# Mutating a nanobody against the PrpR N-terminal domain

The target is the PrpR N-terminal domain-containing protein of Clostridioides difficile, possibly just one domain of it.

Target sequence: MKEILVIAPTKGTYEKSIHIVKKNKYTNIDVVFGNLKEGIPLAEKSINHGTRIIISRGGTYNMLKATYNIPIVEIKVDAYDIIKSYKEVKKFQRTIWNNWI

Starting nanobody, numbered sequentially: QVQLVESGGGLVQAGGSLRLSCAASGRTLSILAMGWFRQAPGKEREFVAAISWSGGRTYYADSVKGRFTISRDNAKNTVYLQMNSLKPEDTAVYYCAAKSYYGSSSGRSVKDYWGQGTQVTVSS

Folding the sequences together gives this model.
């Protein structure tokens, strides 16, 4: 199971997100397509299998943030912001380990 | 809030093996990582091993690499420490730890939770 899940709310955002993840060689990240109604079930499935960090956009982001007490990171404008969101996740992930290792 | 309960400690001869368990309960969906620390009498608590909740990352102290293995069972919310080739210097109280997420209007943070510890004694 991947550490990070991206839920893309539109087919266009989904396709751009896949391209960006592949181009930048990001590992440990899954990208799924899901509109507002689909976002919560997709998130819950991934969380139950060990995912603990979600990147999402718009209404899906708001619903997930209100529903789950896990790191939810927003794509604010378009799929290009996935790069910024991924870097934010990696910075946060380092804080998990810094005072243990 | 997360509660952690260790088990599996005891007395074992040098060269022997022991398996520690740590069961998590409470707000377990907030757990991002779990690990083991140990504290011998008169010494500071030291890191032993850790695992991400997804299982994709593991870390070990140099003193235990090759001898100890950390693993997890997500269905049971439990983390294990398999300790092989035990030495007298491994004698300590072993503590389970969890990194739990909490978010606020100010940002994203983590909080450490600790078990009460389980004694491991390795005799020569």
């Amino acid at each position: 199971m991947k550490e990070i899940l991206v839920i893309a709310p539109t087919k266009g955002t989904y396709e751009k997100s896949i391209h960006i993840v592949k181009k930048n060689k990001y590992t440990n990240i899954d990208v799924v397509f899901g509109n507002l109604k689909e976002g919560i079930p997709l998130a819950e499935k991934s969380i139950n299998h060990g995912t603990r960090i979600i990147i999402s956009r718009g209404g899906t982001y708001n619903m997930l943030k209100a529903t789950y007490n896990i790191p939810i990171v927003e794509i604010k404008v378009d799929a290009y912001d996935i790069i910024k969101s991924y870097k934010e996740v990696k910075k946060f992930q380092r804080t998990i380990w810094n005072n243990w290792i | 809030q997360v509660q952690l309960v260790e088990s599996g400690g005891g007395l074992v001869q040098a060269g022997g093996s022991l398996r520690l368990s740590c069961a998590a309960s409470g707000r377990t969906l907030s757990i991002l990582a779990m690990g083991w620390f140990r504290q011998a009498p008169g010494k500071e608590r030291e890191f032993v091993a850790a695992i991400s909740w997804s299982g994709g990352r593991t870390y070990y102290a140099d003193s235990v690499k090759g001898r100890f293995t950390i693993s997890r069972d997500n269905a049971k919310n439990t983390v294990y420490l398999q300790m092989n080739s035990l030495k007298p210097e491994d004698t300590a109280v072993y503590y389970c730890a969890a990194k739990s997420y909490y978010g606020s209007s100010s940002g994203r943070s983590v909080k450490d939770y600790w078990g009460q510890g389980t004694q491991v004694t390795v005799s020569s």

All structures and outcomes below are model predictions, not experimental results.

## Round 1

The binder changes I to V at position 31 (CDR1), S to N at 52 and Y to W at 59 (both CDR2). I31 forms a backbone hydrogen bond with target R52, S52 lies against target W97, and Y59 covers target W97 and I101.

The variant is predicted to lose affinity. Binder V31 and W59 preserve the old contacts, but N52 leaves target W97, and binder R57 loses its salt bridge to target E3. The larger CDR2 side chains may displace the loop.

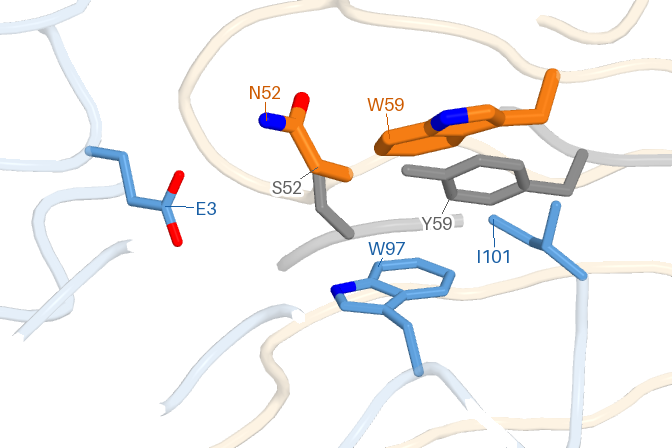
Y to W at 59 and S to N at 52 near target E3, W97 and I101, with old side chains gray, new ones orange and target residues blue. Here and below, any dashes link polar atoms that lie close in one sampled model; the discussion ignores those that don't recur across predictions.

## Round 2

The binder takes S to N at position 52 and S to L at 54. These CDR2 serines contact target W97 and E3, respectively.

This variant is expected to bind far more weakly than the best design so far, still the starting sequence. No reliable pose emerges. Leucine is a poor partner for a carboxylate, and asparagine may crowd position 52.

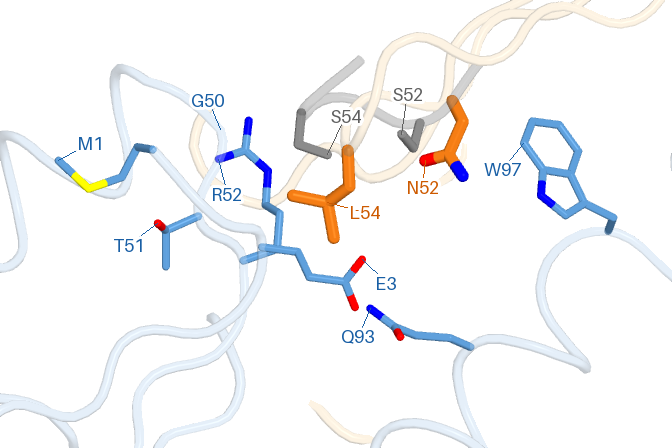
S to L at 54 and S to N at 52, with target E3, R52 and W97.

## Round 3

The mutations are S to P at position 54, Y to L at 59 and A to V at 98 (CDR3). Binder S54 meets target E3, Y59 covers target W97 and I101, and A98 grazes target W100.

The modelled complex is weaker, and its geometry is uncertain. Proline removes both a hydroxyl and a backbone NH beside an acidic residue, a plausible but unisolated cost.

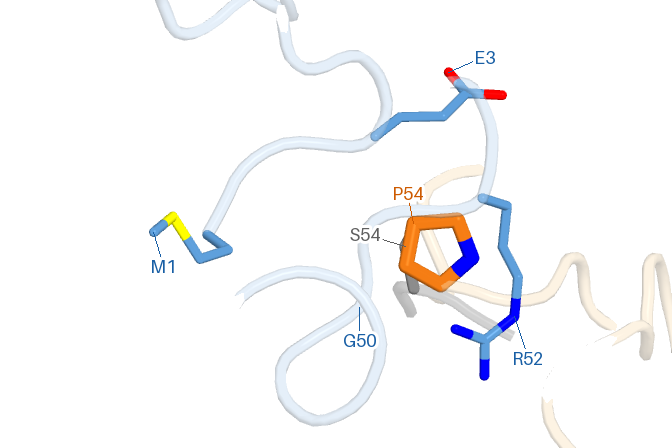
S to P at 54, with target M1, E3, G50 and R52.

## Round 4

This round introduces L to G at position 29, Y to D at 59 and Y to A at 102. Binder L29 bonds to target R52 through the backbone, Y59 rests against target W97 and I101, and Y102 has no persistent contact.

The variant is predicted to bind about as tightly as the best design so far and is not retained. Binder G29 keeps the backbone bond, which needs no side chain, and D59 still reaches both partners. New contacts, including a backbone bond from binder T28 to target R52, may offset those that binder L32 loses.

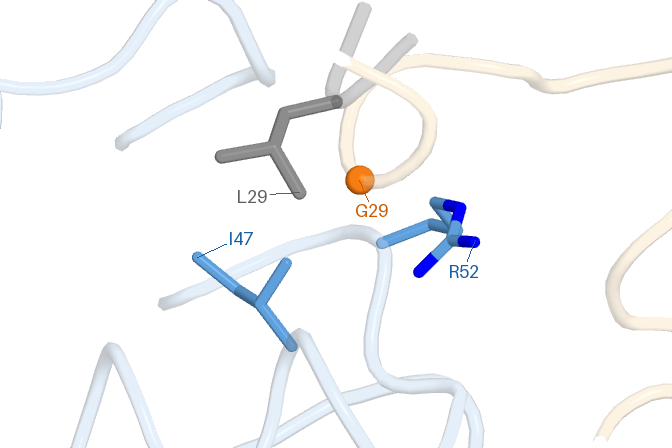
L to G at 29, with target I47 and R52.

## Round 5

The binder changes T to K at position 28, L to I at 32 and A to T at 50. T28 skims target R52, L32 nestles among target R52, P71, F92 and I96, and A50 sits against target W97 and W100.

In the prediction, the variant ranks below the best design so far, with no dependable pose. Branching near the backbone may fit poorly at 32 or 50, and lysine may repel target R52.

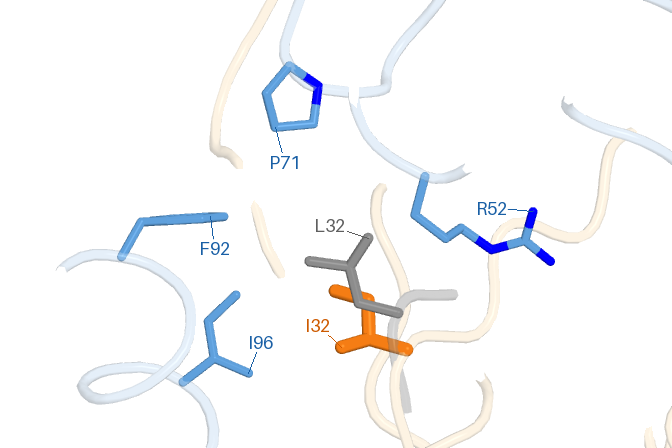
L to I at 32, with target R52, P71, F92 and I96.

## Round 6

The mutations are R to L at position 27, T to N at 28 and Y to F at 59. Binder R27 and T28 lightly brush target N69 and R52, respectively, while Y59 covers target W97 and I101.

Together they produce far looser predicted binding. The binder cannot be placed reliably, and the original contacts do not explain so large a loss.

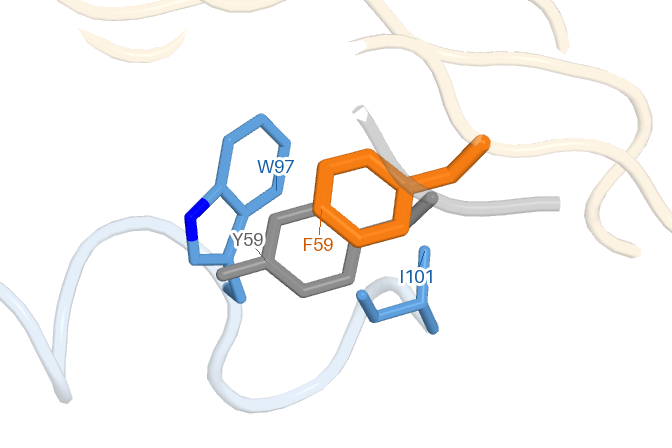
Y to F at 59, with target W97 and I101.

## Round 7

The binder takes Y to V at position 59 and Y to S at 101. Y59 contacts target W97 and I101, while the CDR3 ring of Y101 spans target N69, I70, P71 and F92.

Predicted affinity falls sharply, and no pose is trustworthy. Since position 59 accepts aspartate in round 4, the likelier cause is that serine cannot cover the largely nonpolar patch under binder position 101.

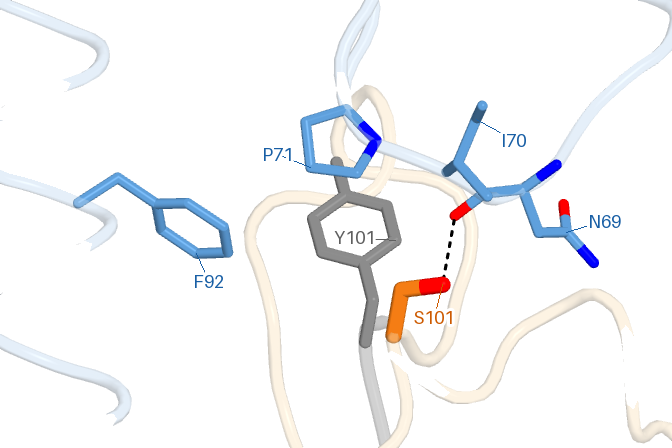
Y to S at 101, with target N69, I70, P71 and F92.

## Round 8

CDR1 changes I to N at position 31 and L to A at 32. Binder I31 makes a backbone bond with target R52, and L32 fills the space between target R52, P71, F92 and I96.

Binding is expected to be much weaker than for the best design so far. The pose is unresolved. Alanine probably leaves a gap against these nonpolar side chains, although the asparagine may also contribute.

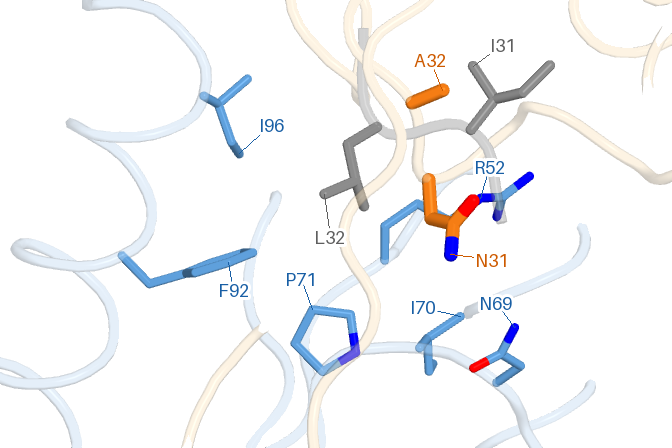
L to A at 32 and I to N at 31, overlaid on the earlier design's pose, with target R52, P71, F92 and I96.

## Round 9

CDR2 changes G to S at position 56 and R to T at 57. Binder G56 hardly reaches target E3. Binder R57 forms a salt bridge with E3 but lies near the like charge of target K90.

The modelled complex is tighter, and both mutations carry forward. Binder S56 hydrogen-bonds to target E3 and N28, while T57 bonds to E3 through backbone and side chain and leans on target W97. Short hydroxyl side chains appear to satisfy the carboxylate without the repulsion from K90.

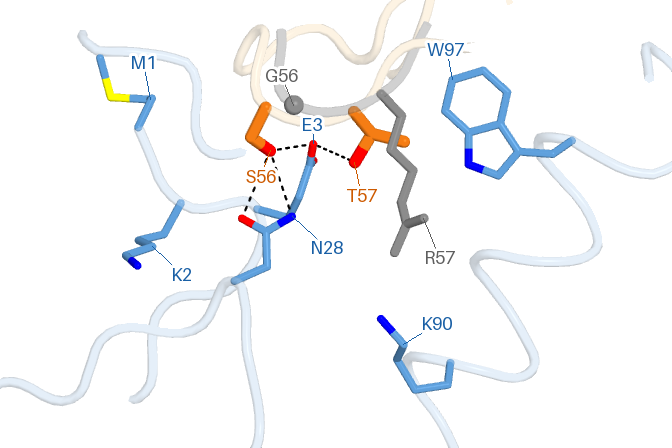
R to T at 57 and G to S at 56, with target E3, N28, K90 and W97.

## Round 10

The mutations are Y to V at position 59, A to V at 98 and Y to A at 101. Binder Y59 lies over target W97 and I101, A98 grazes target W100, and Y101 spans target N69 to P71 and F92.

The variant is predicted to bind far less tightly than the best design so far, now that of round 9. No credible pose results. Losing the ring at 101 is again a likely cause, though valine at 59 accompanies that loss both times.

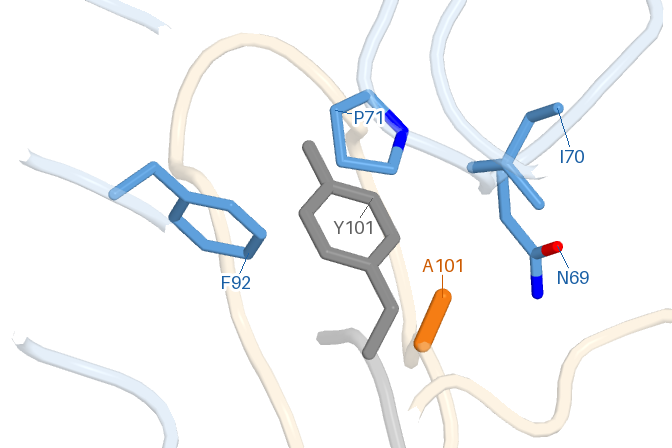
Y to A at 101, with target N69, I70, P71 and F92.

## Round 11

The binder changes M to T at position 34, Y to F at 101 and G to R at 103. M34 and G103 only skirt target W100 and N69, respectively, and Y101 covers target N69 to P71 and F92.

The prediction places this variant well below the best design so far. Binder F101 keeps the ring's contacts and R103 bonds to the backbone of target K65, A66 and Y68, but binder S54 and S56 lose hydrogen bonds to target E3 and N28, respectively. Position 34 usually points into a nanobody's core, so threonine may unsettle the loops indirectly.

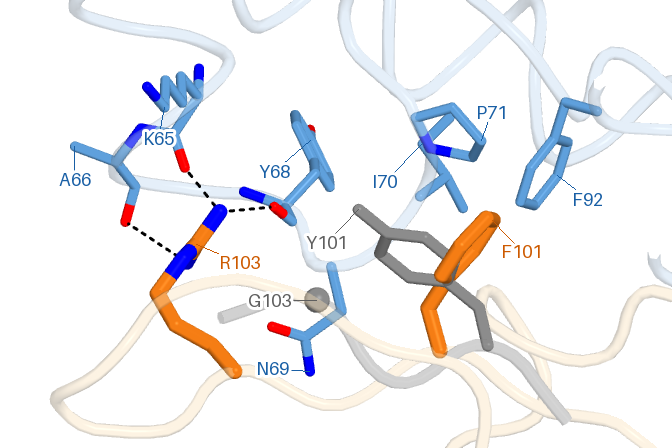
Y to F at 101 and G to R at 103, with target K65, A66, Y68, P71 and F92.

## Round 12

CDR3 takes Y to F at position 101, G to R at 103 and R to F at 108. Binder Y101 and G103 sit as in the previous round. Binder R108 bonds to the backbone of target I72, forms a salt bridge with target E88 and touches target F92.

The combination produces tighter computed binding, and all three mutations are kept. Binder F108 settles against target P71, V73 and F92, beside F101, while R103 contacts target K65 and bonds to the I70 backbone. Nonpolar coverage apparently outweighs the lost salt bridge. The contrast with round 11 could reflect retaining M34, adding F108, or both.

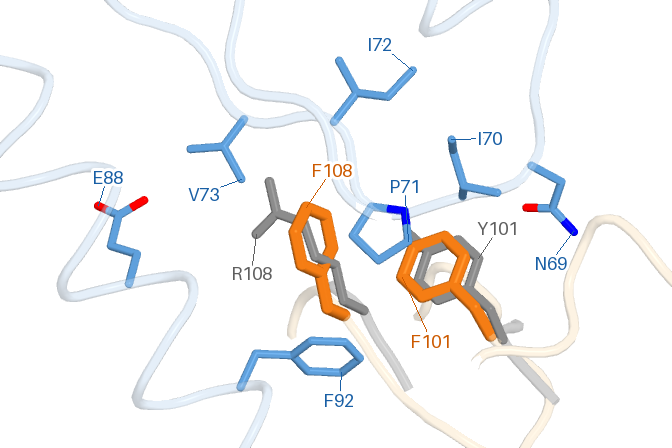
Y to F at 101 and R to F at 108, with target P71, V73, E88 and F92.

## Round 13

The mutations are W to A at position 53, S to Y at 100 and V to T at 110. Binder W53 presses against target G50 and R52, S100 has no lasting contact, and V110 touches target F92.

The variant gains greatly in predicted affinity and becomes the best design so far. Binder A53 still meets target R52, T110 stays on target F92, and Y100 just reaches target N69. Binder L29 now contacts target I47, and binder S54 bonds to the target M1 backbone. Removing the bulky indole may let CDR1 and CDR2 seat more closely, but no mutation is tested alone.

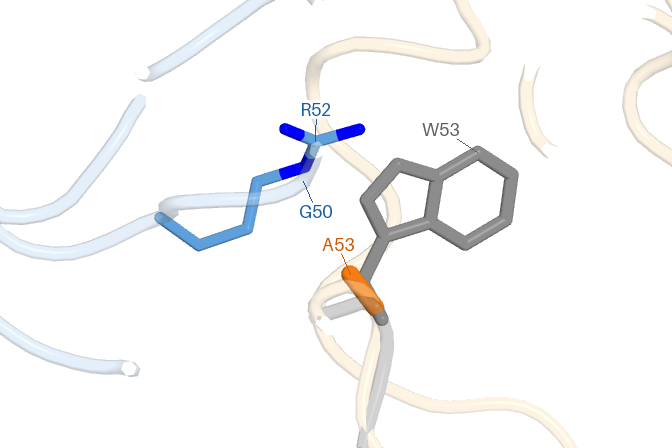
W to A at 53, with target G50 and R52.

## Round 14

The binder changes S to G at position 30, G to S at 35 and A to V at 53. S30 hydrogen-bonds to the backbone and side chain of target N69, G35 grazes target W100, and A53 meets target R52.

Weaker binding than the best design so far is expected. Binder S35 gains contact with target W100 and V53 with target G50, but G30 gives up the N69 bonds, and the contacts with target I47 and the M1 backbone disappear. Both the missing hydroxyl and added bulk at 53 may matter.

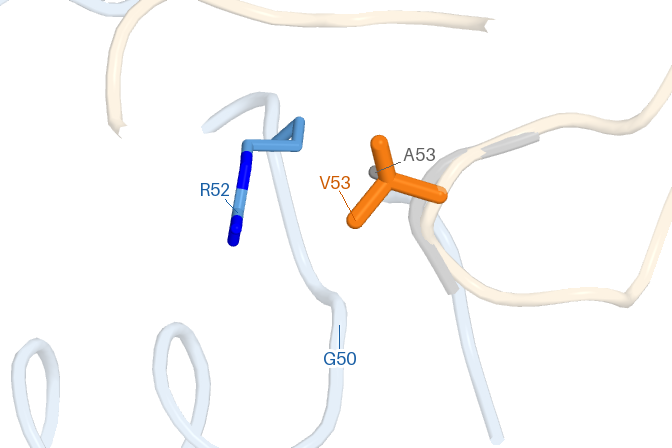
A to V at 53, with target G50 and R52.

## Round 15

The mutations are L to Y at position 29, K to N at 99 and T to L at 110. Binder L29 contacts target I47 and R52, and T110 touches target F92. Binder K99 lies along target I96 and W100 and hydrogen-bonds to target N99.

The computed complex is far weaker, without a reliable pose. Asparagine probably lacks lysine's reach, and the larger residues at 29 and 110 may crowd the interface.

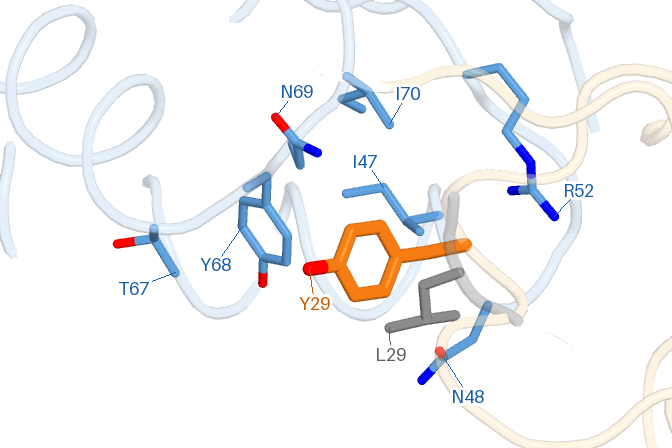
L to Y at 29, with target I47, R52, Y68 and I70.

## Round 16

The binder takes A to T at position 53 and F to L at 108. A53 meets target R52, and F108 covers target P71, V73 and F92.

The variant is predicted to bind less tightly than the best design so far. Binder L108 retains only target F92, suggesting that leucine is too small for this patch. Binder T53 reaches target G50 while binder L29 leaves target I47, echoing the valine in round 14.

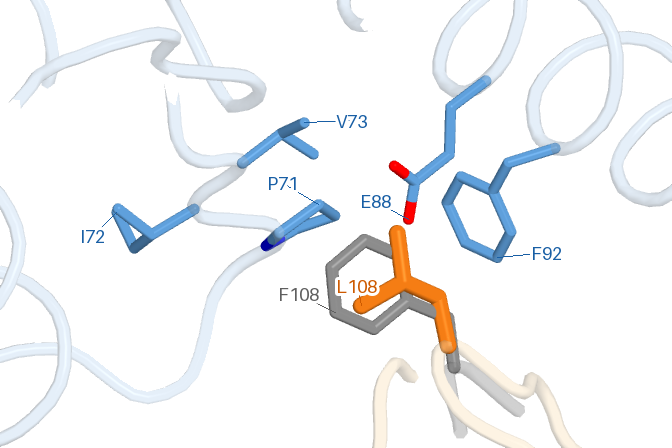
F to L at 108, with target P71, V73 and F92.

## Round 17

The mutations are S to F at position 52 and A to L at 97. Binder S52 hydrogen-bonds to target E3 and touches target W97, while A97 sits against target W100.

The model ranks this variant far below the best design so far. Binder F52 contacts target Q93 and W97 but drops the E3 bond, binder S54 loses its bonds to target M1 and E3, and L97 makes no stable contact. Both sites appear to suit small residues.

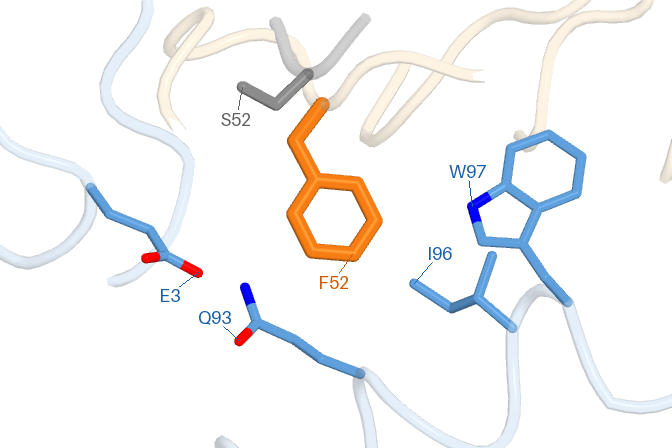
S to F at 52, with target E3, Q93 and W97.

## Round 18

The binder changes S to N at position 30 and S to G at 56. S30 hydrogen-bonds to target N69, and S56 to target E3 and N28.

Much looser binding is predicted. Both replacements make only glancing contact, and binder F101 loses its backbone bond to target N69. A new bond from binder R103 to N69 apparently cannot compensate for the well-placed hydroxyls.

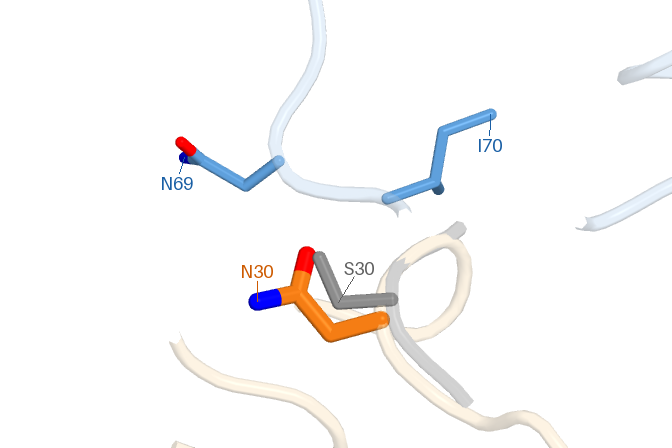
S to N at 30, with target N69 and I70.

## Round 19

CDR3 changes F to Y at position 101 and R to G at 103. Binder F101 covers target N69 to P71 and F92, with a backbone bond to N69, and R103 bonds to the target I70 backbone.

The variant loses much of its predicted affinity. Binder Y101 keeps the ring's contacts, but G103 drops the I70 bond, and binder S54 loses its bond to target M1. This reversal supports F101 and R103 as a pair, with the lost arginine the more visible cause.

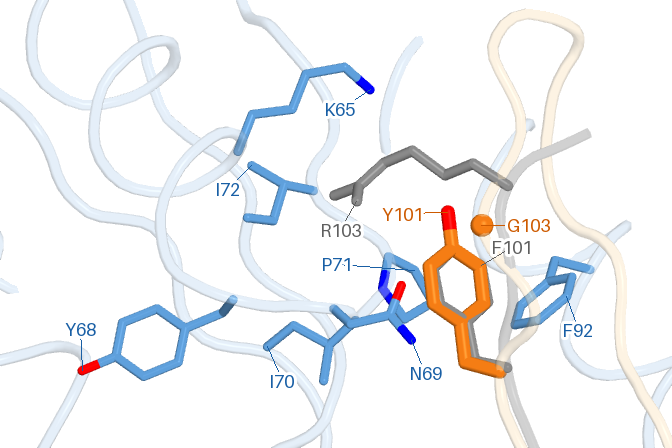
F to Y at 101 and R to G at 103, with target N69, I70, P71 and F92.

## Final design

The best design overall comes from round 13 and combines the mutations of rounds 9, 12 and 13. It is predicted to bind far more tightly than the starting nanobody, with a confidently modelled interface.

Final sequence: QVQLVESGGGLVQAGGSLRLSCAASGRTLSILAMGWFRQAPGKEREFVAAISASGSTTYYADSVKGRFTISRDNAKNTVYLQMNSLKPEDTAVYYCAAKYFYRSSSGFSTKDYWGQGTQVTVSS

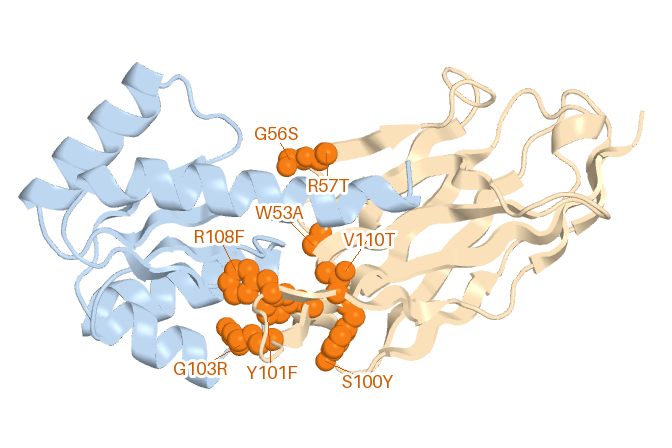
The final complex, with the target pale blue, the binder pale orange and side chains that differ from the start as orange spheres.

## What the predictions favor

Around target P71, V73, F92 and I96, the predictions favor nonpolar coverage: leucine at binder position 32 and aromatic rings at 101 and 108. Target W97 and W100 are held throughout by binder F37, F47, A50, A97, K99 and D112, although not all of these are varied. Binder position 59 shows no consistent preference.

Near target E3, small hydroxyl side chains are favored at binder positions 52, 54, 56 and 57, with alanine at 53. The target's N69 and I70 offer hydrogen bonds to binder S30 and R103, while target R52 engages the CDR1 backbone.

The predictions argue against bulk at binder positions 52 to 54, smaller residues at 32, 101 or 108, loss of the serines at 30 and 56, and a positive charge beside target K90. Because every round combines mutations, these preferences remain inferences.